Q: What stands out in this site on the bacterial ADP-ribosylglycohydrolase?

A: A loop phenylalanine next to an arginine, its ring contacted by both chains of the starting antibody Fv. All structures and outcomes here come from computation, not measurement.

Q: The target sequence is: MSHVCPICAVVLEPMPRYPRYVCENCATRAVTAEGRPLVFGNEGLSGGFIAQYADTGEPYDSHACWIDGIPCHADEHRFGGIVIEVLA

The starting Fv is: VH: QVQLVESGPEMRKPGESLKISCKTSGYISPEDLVAWVRQLPGKGLQWMGIIALGDSEARYHPSVQGHVTMSTDSSLTTAYLQWSSLKASDTGIYYCARLLSGKKYKYYFDSWGQGTLVTVSS VL: DIQLTQSPDSLAVSLGERATINCKSSQSVPPYFLNEELLAWYQHKSGQPPKLLFFWPSTRESGVSDRFSGSGSGTDFTLTIDNLQAEDVALYYCQHHYGFTWNFGQGTKLEIK

Backbone model:
């Protein structure tokens, strides 16, 4: 069973927990509703979720992001790292 | 202190099945993750996959997808690795490992089982 | 997929001298990801399970001698063992987590000259 990035259609490995996940290249383009670039990470070695405005480093207190105008949700991946999914 | 104890050495012929175990003890939660890492003869360490003890959600390295199955028991303390049909190329040492301690570390293996030697030969 | 390449494949170093092991990844951390390279080093002695030495990139695991140090960033990382002791004879592996996978280098064999 295969999965394609819902933004750019590149072929990806399926992840049943994250059926709408986007590829890394598209994740690089995540912005706020106002078009400001975002960066994401795990809060520490124990995991967790943190988002910041890429230009200032200030906290972005939301999981919501947009890629090419498509609304998405960013969160901690169960097995570490960050996963971004297109909203259903 | 978390401890991982693996089942003993196994000898099999190609085509036979096998299930090896990794029993976890100590201060462990259902959210803990157990990885399987192997060392084939003359090779380095290779991550095979990861499984969550609490719900058996697993992710496999593509090189072993479809060849092995990871599972957990109903007590949520034991992880298993099994083959339905062994190959001679499966001969090696199989370690189970926990991700780095500090409650939910997900990047590094801080606790390891002692290893299970699996020998597959005619 | 991300590959880790260690150099050298093996080395022999005299007792009391310095051993240096390098690890190079095929990719750097993606631009959208805040956490730096999440790299670890392991020691694997014959007949024993692997032992975590360092992570991120210079945090020493409890019980590891201060003769061991880690450094590096981006795609290039180094493990250094000062004042080499006989008990340091082992295989050494770098490892990182990218793309929801755990990847090991091919290993470096360290021997006493």
């Amino acid at each position: 069973m295969s999965h394609v990035c819902p933004i750019c259609a590149v072929v990806l490995e399926p992840m049943p927990r994250y059926p709408r996940y986007v590829c890394e290249n598209c994740a690089t383009r995540a912005v706020t509703a106002e078009g400001r670039p975002l960066v994401f990470g795990n809060e520490g070695l124990s995991g967790g979720f943190i988002a910041q405005y890429a230009d200032t480093g200030e906290p972005y207190d939301s999981h919501a992001c947009w890629i090419d105008g498509i609304p998405c949700h960013a969160d901690e991946h169960r097995f570490g790292g960050i996963v971004i999914e297109v909203l259903a | 202190q978390v401890q991982l104890v693996e089942s003993g050495p196994e000898m099999r012929k190609p085509g036979e099945s096998l299930k090896i175990s990794c029993k976890t003890s100590g201060y462990i939660s259902p959210e803990d993750l157990v990885a399987w890492v192997r060392q084939l003869p003359g090779k380095g360490l290779q991550w095979m996959g990861i499984i969550a003890l609490g719900d058996s959600e697993a992710r496999y390295h593509p090189s072993v997808q479809g060849h092995v199955t990871m599972s957990t028991d109903s007590s949520l303390t034991t992880a298993y690795l099994q083959w339905s049909s062994l190959k001679a190329s499966d001969t090696g040492i199989y370690y189970c490992a926990r991700l780095l301690s500090g409650k939910k570390y997900k990047y590094y293996f801080d606790s390891w089982g002692q290893g299970t030697l699996v020998t597959v030969s005619s | 997929d991300i590959q880790l390449t260690q150099s050298p494949d093996s080395l022999a170093v005299s007792l009391g001298e310095r051993a240096t092991i390098n690890c190079k990844s095929s990719q750097s951390v993606p631009p959208y990801f805040l956490n730096e390279e999440l790299l670890a080093w392991y020691q694997h002695k014959s007949g024993q399970p692997p032992k975590l030495l360092f992570f991120w990139p210079s945090t020493r695991e409890s019980g590891v001698s201060d003769r061991f140090s880690g450094s590096g960033s981006g795609t290039d990382f180094t493990l250094t063992i000062d004042n080499l002791q006989a008990e340091d004879v082992a295989l050494y592996y770098c490892q990182h987590h990218y793309g929801f996978t755990w990847n090991f280098g091919q290993g470096t064999k360290l021997e006493i000259k």

How are residues named?

A: Numbering runs sequentially along each chain. Binder residues carry "heavy" or "light"; the rest, like that phenylalanine, F79, are the target's. The baseline is the best design so far.

Q: Light F100, in CDR-L3, rests against M15 and H77. Does F100L strengthen the hold?

A: Yes, predicted binding strengthens, and this becomes the baseline. Leucine keeps both contacts, suggesting that a smaller hydrophobic group suffices.

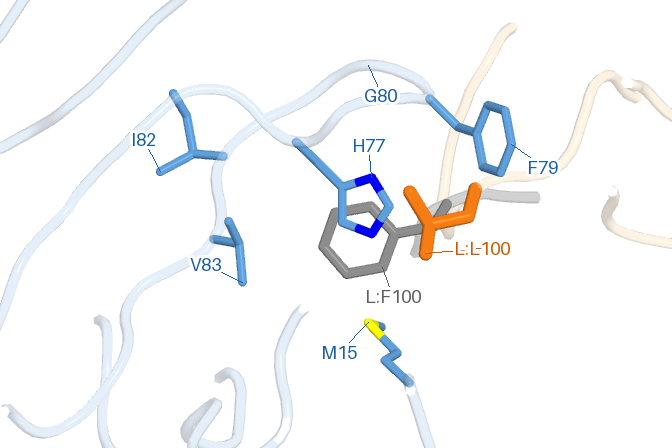
Light F100L near M15 and H77, with the old side chain gray, the new one orange and target residues blue. In every panel, a dashed line is a polar contact in that particular model; the text counts only contacts that most of the models share.

Q: Heavy I50 touches F79, light P31 touches T28, and light F55 touches L45. Do heavy I50H, light P31R and light F55G together weaken or strengthen the grip?

A: They weaken it greatly in the prediction, leaving no reliable pose. Three nonpolar contacts change at once, so no single edit can be blamed.

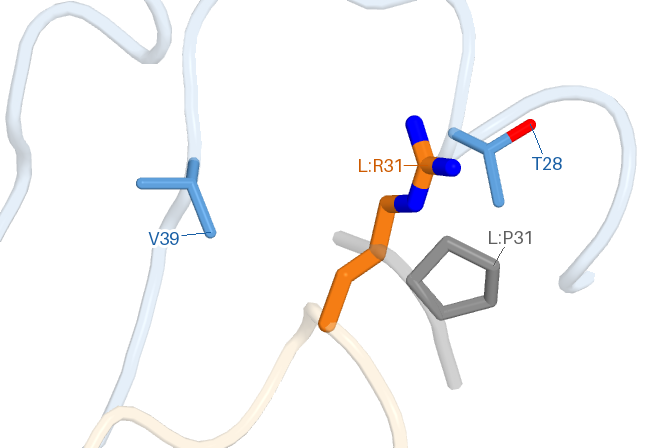
Light P31R near T28 and V39.

Q: Heavy A52 grazes R78, heavy K104 grazes S46, and light H97 contacts G80 and hydrogen-bonds to the F79 backbone. Would heavy A52F, heavy K104G and light H97F strengthen the grip?

A: Yes, the modelled grip strengthens, and all three are kept. Heavy F52 covers R78 and F79, heavy G104 skims L45 and S46, and light F97 stays on G80 without the hydrogen bond. Added packing may help, but the edits share the credit.

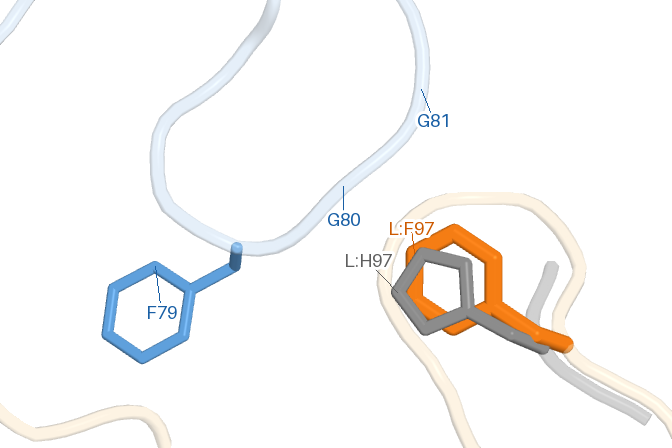
Light H97F near F79, G80 and G81.

Q: Heavy F52, in CDR-H2, now lies against R78 and F79. Would the F52D mutant bind weaker or stronger?

A: Weaker, the prediction says. Aspartate pairs with R78 but leaves F79, and heavy E31 loses its own R78 salt bridge. With acids already around that arginine, a ring seems more useful.

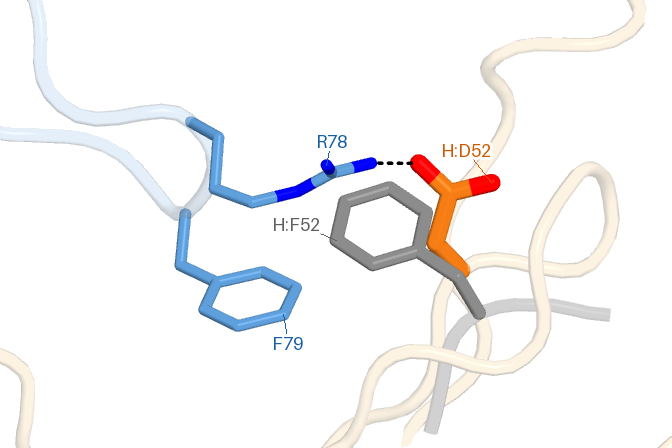
Heavy F52D near R78 and F79.

Q: Heavy Y105 brushes L45, light Y32 covers E24, A27, T28, F40 and I82, and light F97 meets G80. Would heavy Y105N, light Y32R and light F97W be a gain or a loss?

A: Neither, as computed, so the baseline stays. Heavy N105 still brushes L45. Light R32 shifts to T28, P37 and V39, keeping the backbone bond to F40, while light W97 adds G81 and bonds to the F79 backbone. Gains may offset losses.

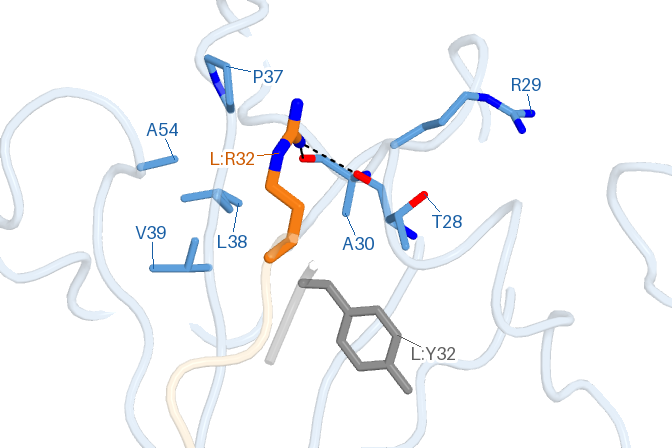
Light Y32R near T28, P37 and V39.

Q: Tighter or looser after light Y32R alone, replacing that broadly packed CDR-L1 tyrosine?

A: Looser, by prediction. Arginine forms a salt bridge with E24 but gives up the packing and the F40 backbone bond. The ring probably fits better, and the previous mutant's other edits may have compensated.

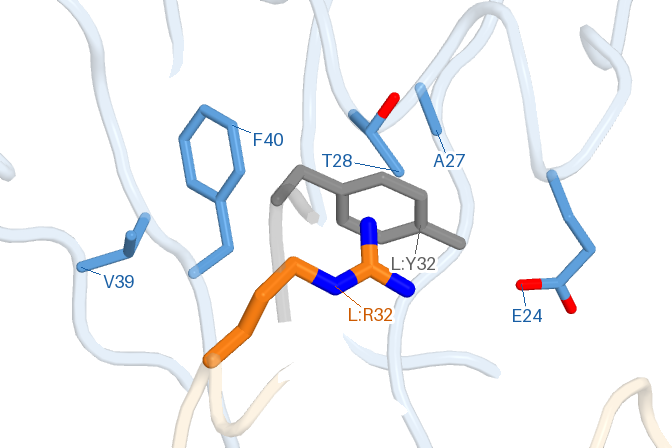
Light Y32R near E24, A27, T28 and F40, with the old binder laid onto the new pose.

Q: Heavy Y107, in CDR-H3, hydrogen-bonds to N42 and lies over G80. Does Y107S strengthen the hold?

A: No, predicted binding gets weaker. Serine makes no lasting contact, and heavy K106 loses its bond to the R78 backbone. The hydroxyl apparently needs tyrosine's reach.

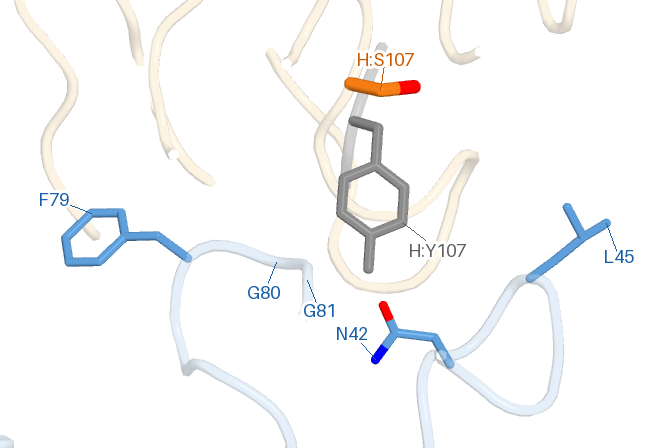
Heavy Y107S near N42 and G80.

Q: Nearby, heavy Y105 only brushes L45. Does Y105S weaken or strengthen the grip?

A: It strengthens the modelled grip and joins the baseline. Serine sits against L45, heavy K106 gains a backbone bond to L45, heavy Y107 reaches L45 too, and heavy L100 meets S46. Less bulk may let the loop settle closer.

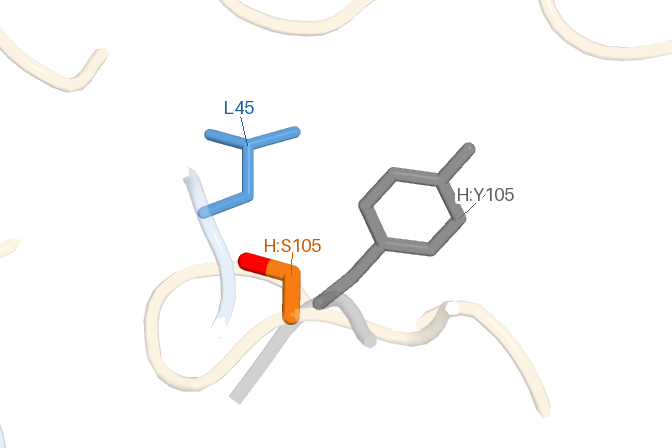
Heavy Y105S near L45.

Q: Heavy K106 pairs with E76, touches S46 and bonds to the L45 and R78 backbones; heavy K103 and light G99 lack steady contacts. Would heavy K103R, heavy K106R and light G99D strengthen the grip?

A: No, the computed grip is far weaker. Heavy R106 keeps the R78 bond and touches G80 but loses the rest, while heavy R103 barely reaches S46. Light D99 sits near the likewise negative E24, so repulsion may contribute.

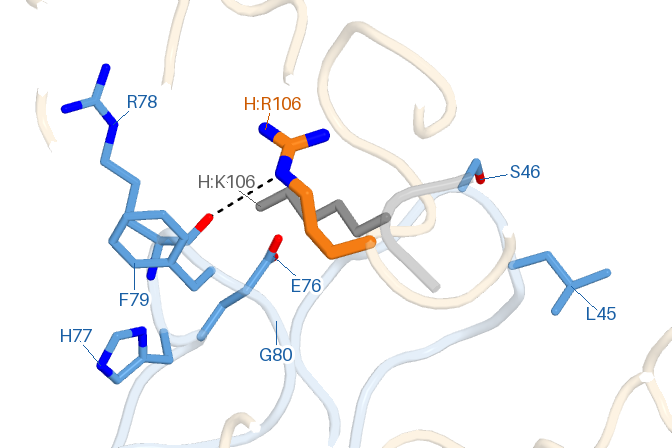
Heavy K106R near L45, E76, R78 and G80.

Q: With only that well-connected lysine replaced, would heavy K106R bind weaker or stronger?

A: Weaker, in the model. Only the R78 backbone bond survives. The charge is unchanged, so arginine's broader tip probably fits poorly.

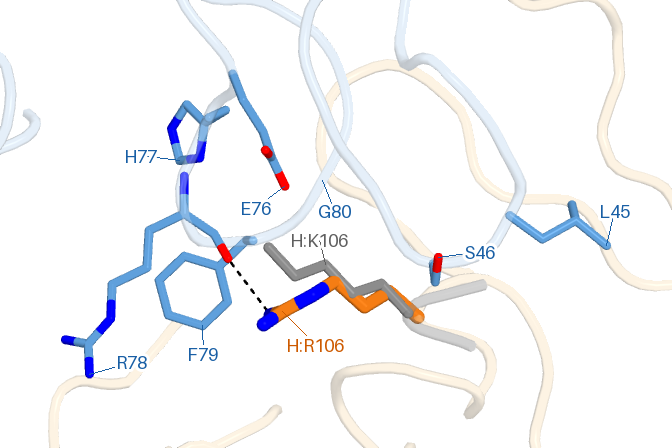
Heavy K106R near L45, S46, E76 and R78.

Q: Heavy K103 has no steady partner. Would K103R alone be a gain or a loss?

A: A predicted loss. Arginine finds no partner either. Contacts with S46, E24 and T28 slip elsewhere, though heavy G104 gains a backbone bond to S46. The cause is unclear.

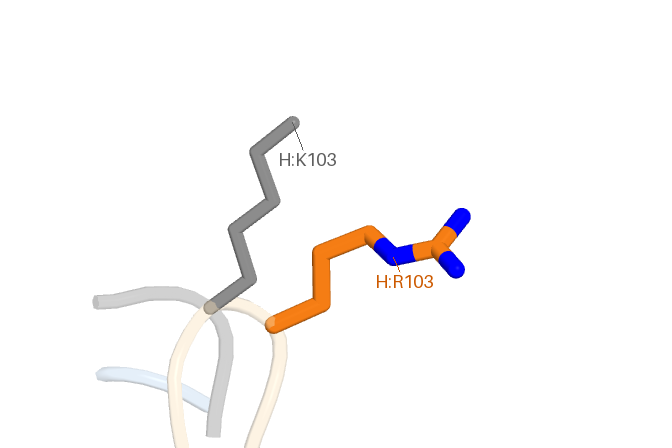
Heavy K103R, with no target residue close enough to draw.

Q: Light E36, in CDR-L1, also lacks steady contact. Tighter or looser after E36K?

A: Looser, as modelled. Lysine stays off the target, but light P30 and light Y32 lose E24, and light P31 loses T28. Reversing the charge may unsettle the loop.

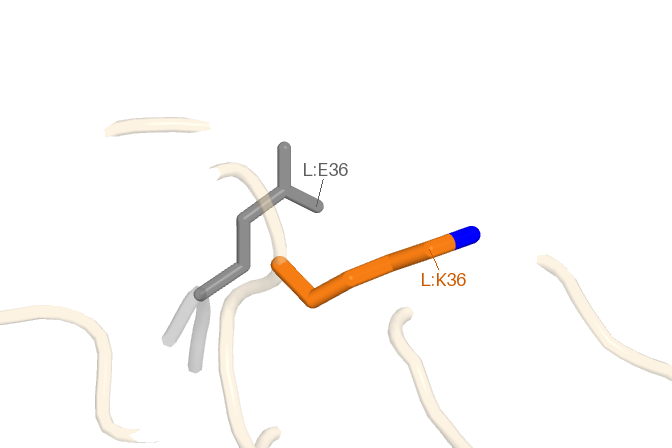
Light E36K, with no target residue near enough to show.

Q: Light F33 covers G41, G81 and I82; light L34 meets F40, I50 and Q52. Does combining light F33S and light L34I with heavy K106R, at the lysine paired with E76, strengthen the hold?

A: No, predicted binding weakens. Light S33 merely grazes F40, light I34 keeps its position's contacts and adds V39 and G41, and heavy R106 touches only F79. Heavy K106R is unfavorable alone, so the light edits' effects remain unknown.

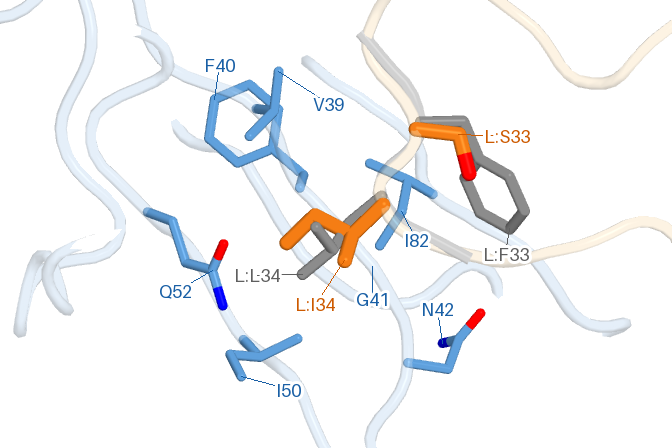
Light L34I and light F33S near F40, G41, I50 and I82.

Q: Light L100 rests on M15 and H77. Does L100N weaken or strengthen the grip?

A: It sharply weakens the predicted grip. Asparagine hydrogen-bonds to H77 and the G80 backbone but loses M15. Both phenylalanine and leucine reach that methionine, so nonpolar contact seems to matter more.

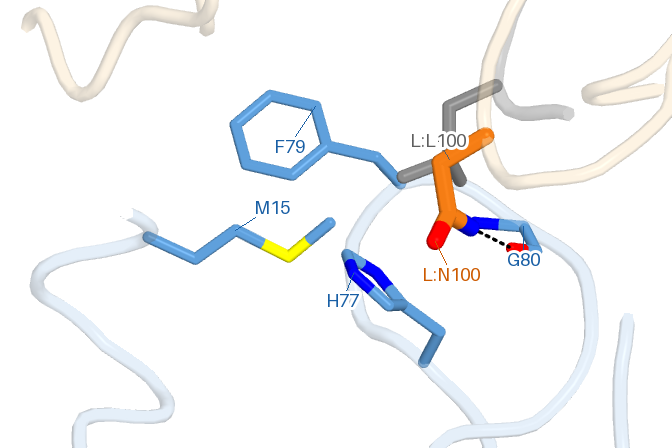
Light L100N near M15, H77 and G80.

Q: Heavy L100, in CDR-H3, touches S46. Would L100P strengthen the grip?

A: No, the modelled grip weakens. Proline loses the contact, heavy K106 loses both backbone bonds, and heavy Y107 leaves L45. Proline's constrained backbone may reshape the loop.

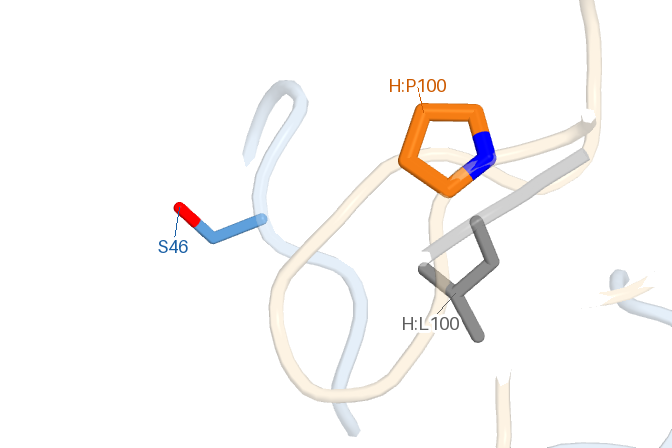
Heavy L100P near S46.

Q: Heavy E31, in CDR-H1, forms a salt bridge with R78. Would E31I bind weaker or stronger?

A: Much weaker, by prediction. Isoleucine makes no steady contact, and light W102 loses F79. The charge pair likely helps anchor this target loop.

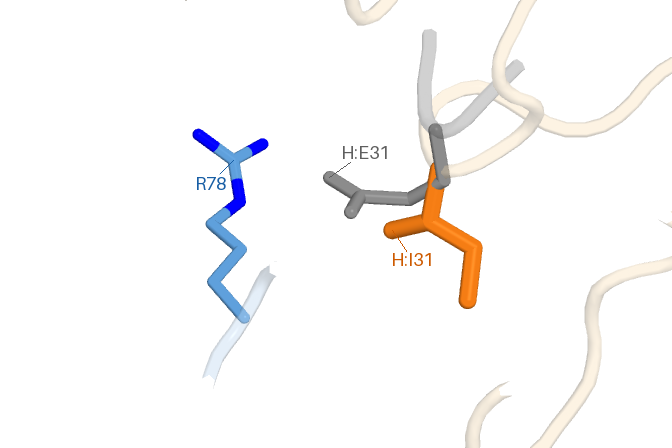
Heavy E31I near R78.

Q: Which design comes out best?

A: The one carrying heavy A52F, K104G and Y105S with light H97F and F100L. Its predicted binding is far better than the start's, with moderate confidence in the interface.

Its sequence is: VH: QVQLVESGPEMRKPGESLKISCKTSGYISPEDLVAWVRQLPGKGLQWMGIIFLGDSEARYHPSVQGHVTMSTDSSLTTAYLQWSSLKASDTGIYYCARLLSGKGSKYYFDSWGQGTLVTVSS VL: DIQLTQSPDSLAVSLGERATINCKSSQSVPPYFLNEELLAWYQHKSGQPPKLLFFWPSTRESGVSDRFSGSGSGTDFTLTIDNLQAEDVALYYCQHFYGLTWNFGQGTKLEIK

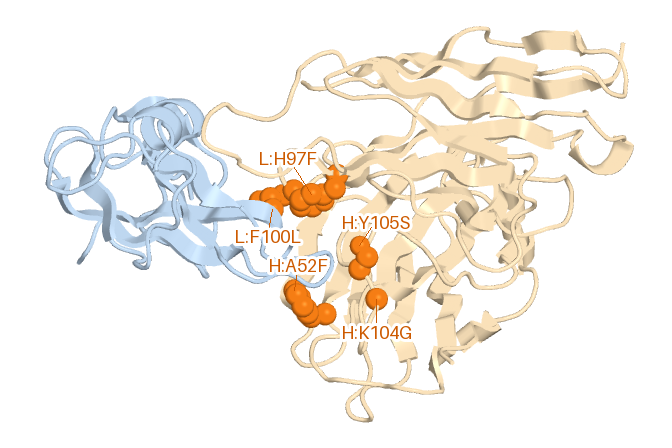
The whole final complex, target pale blue and binder pale orange, with side chains changed from the start as orange spheres.

Q: What does this target want from a binder?

A: The predictions favor nonpolar packing around F79, from heavy L33, I50 and F52 and light W102, and acids facing R78. Heavy E31 has direct support; heavy D55 and E57, which also pair with R17, are untested.

In CDR-H3, they favor heavy L100 at S46, a small serine at heavy 105 beside L45, heavy K106 for E76, and heavy Y107 for N42 and G80. They also favor light Y32 against the E24–T28 helix and light L100 against M15.

They disfavor trading packing for isolated polar bonds, proline at heavy 100, and possibly an acid near E24. Even lysine-to-arginine swaps and edits without direct contact can cost predicted binding.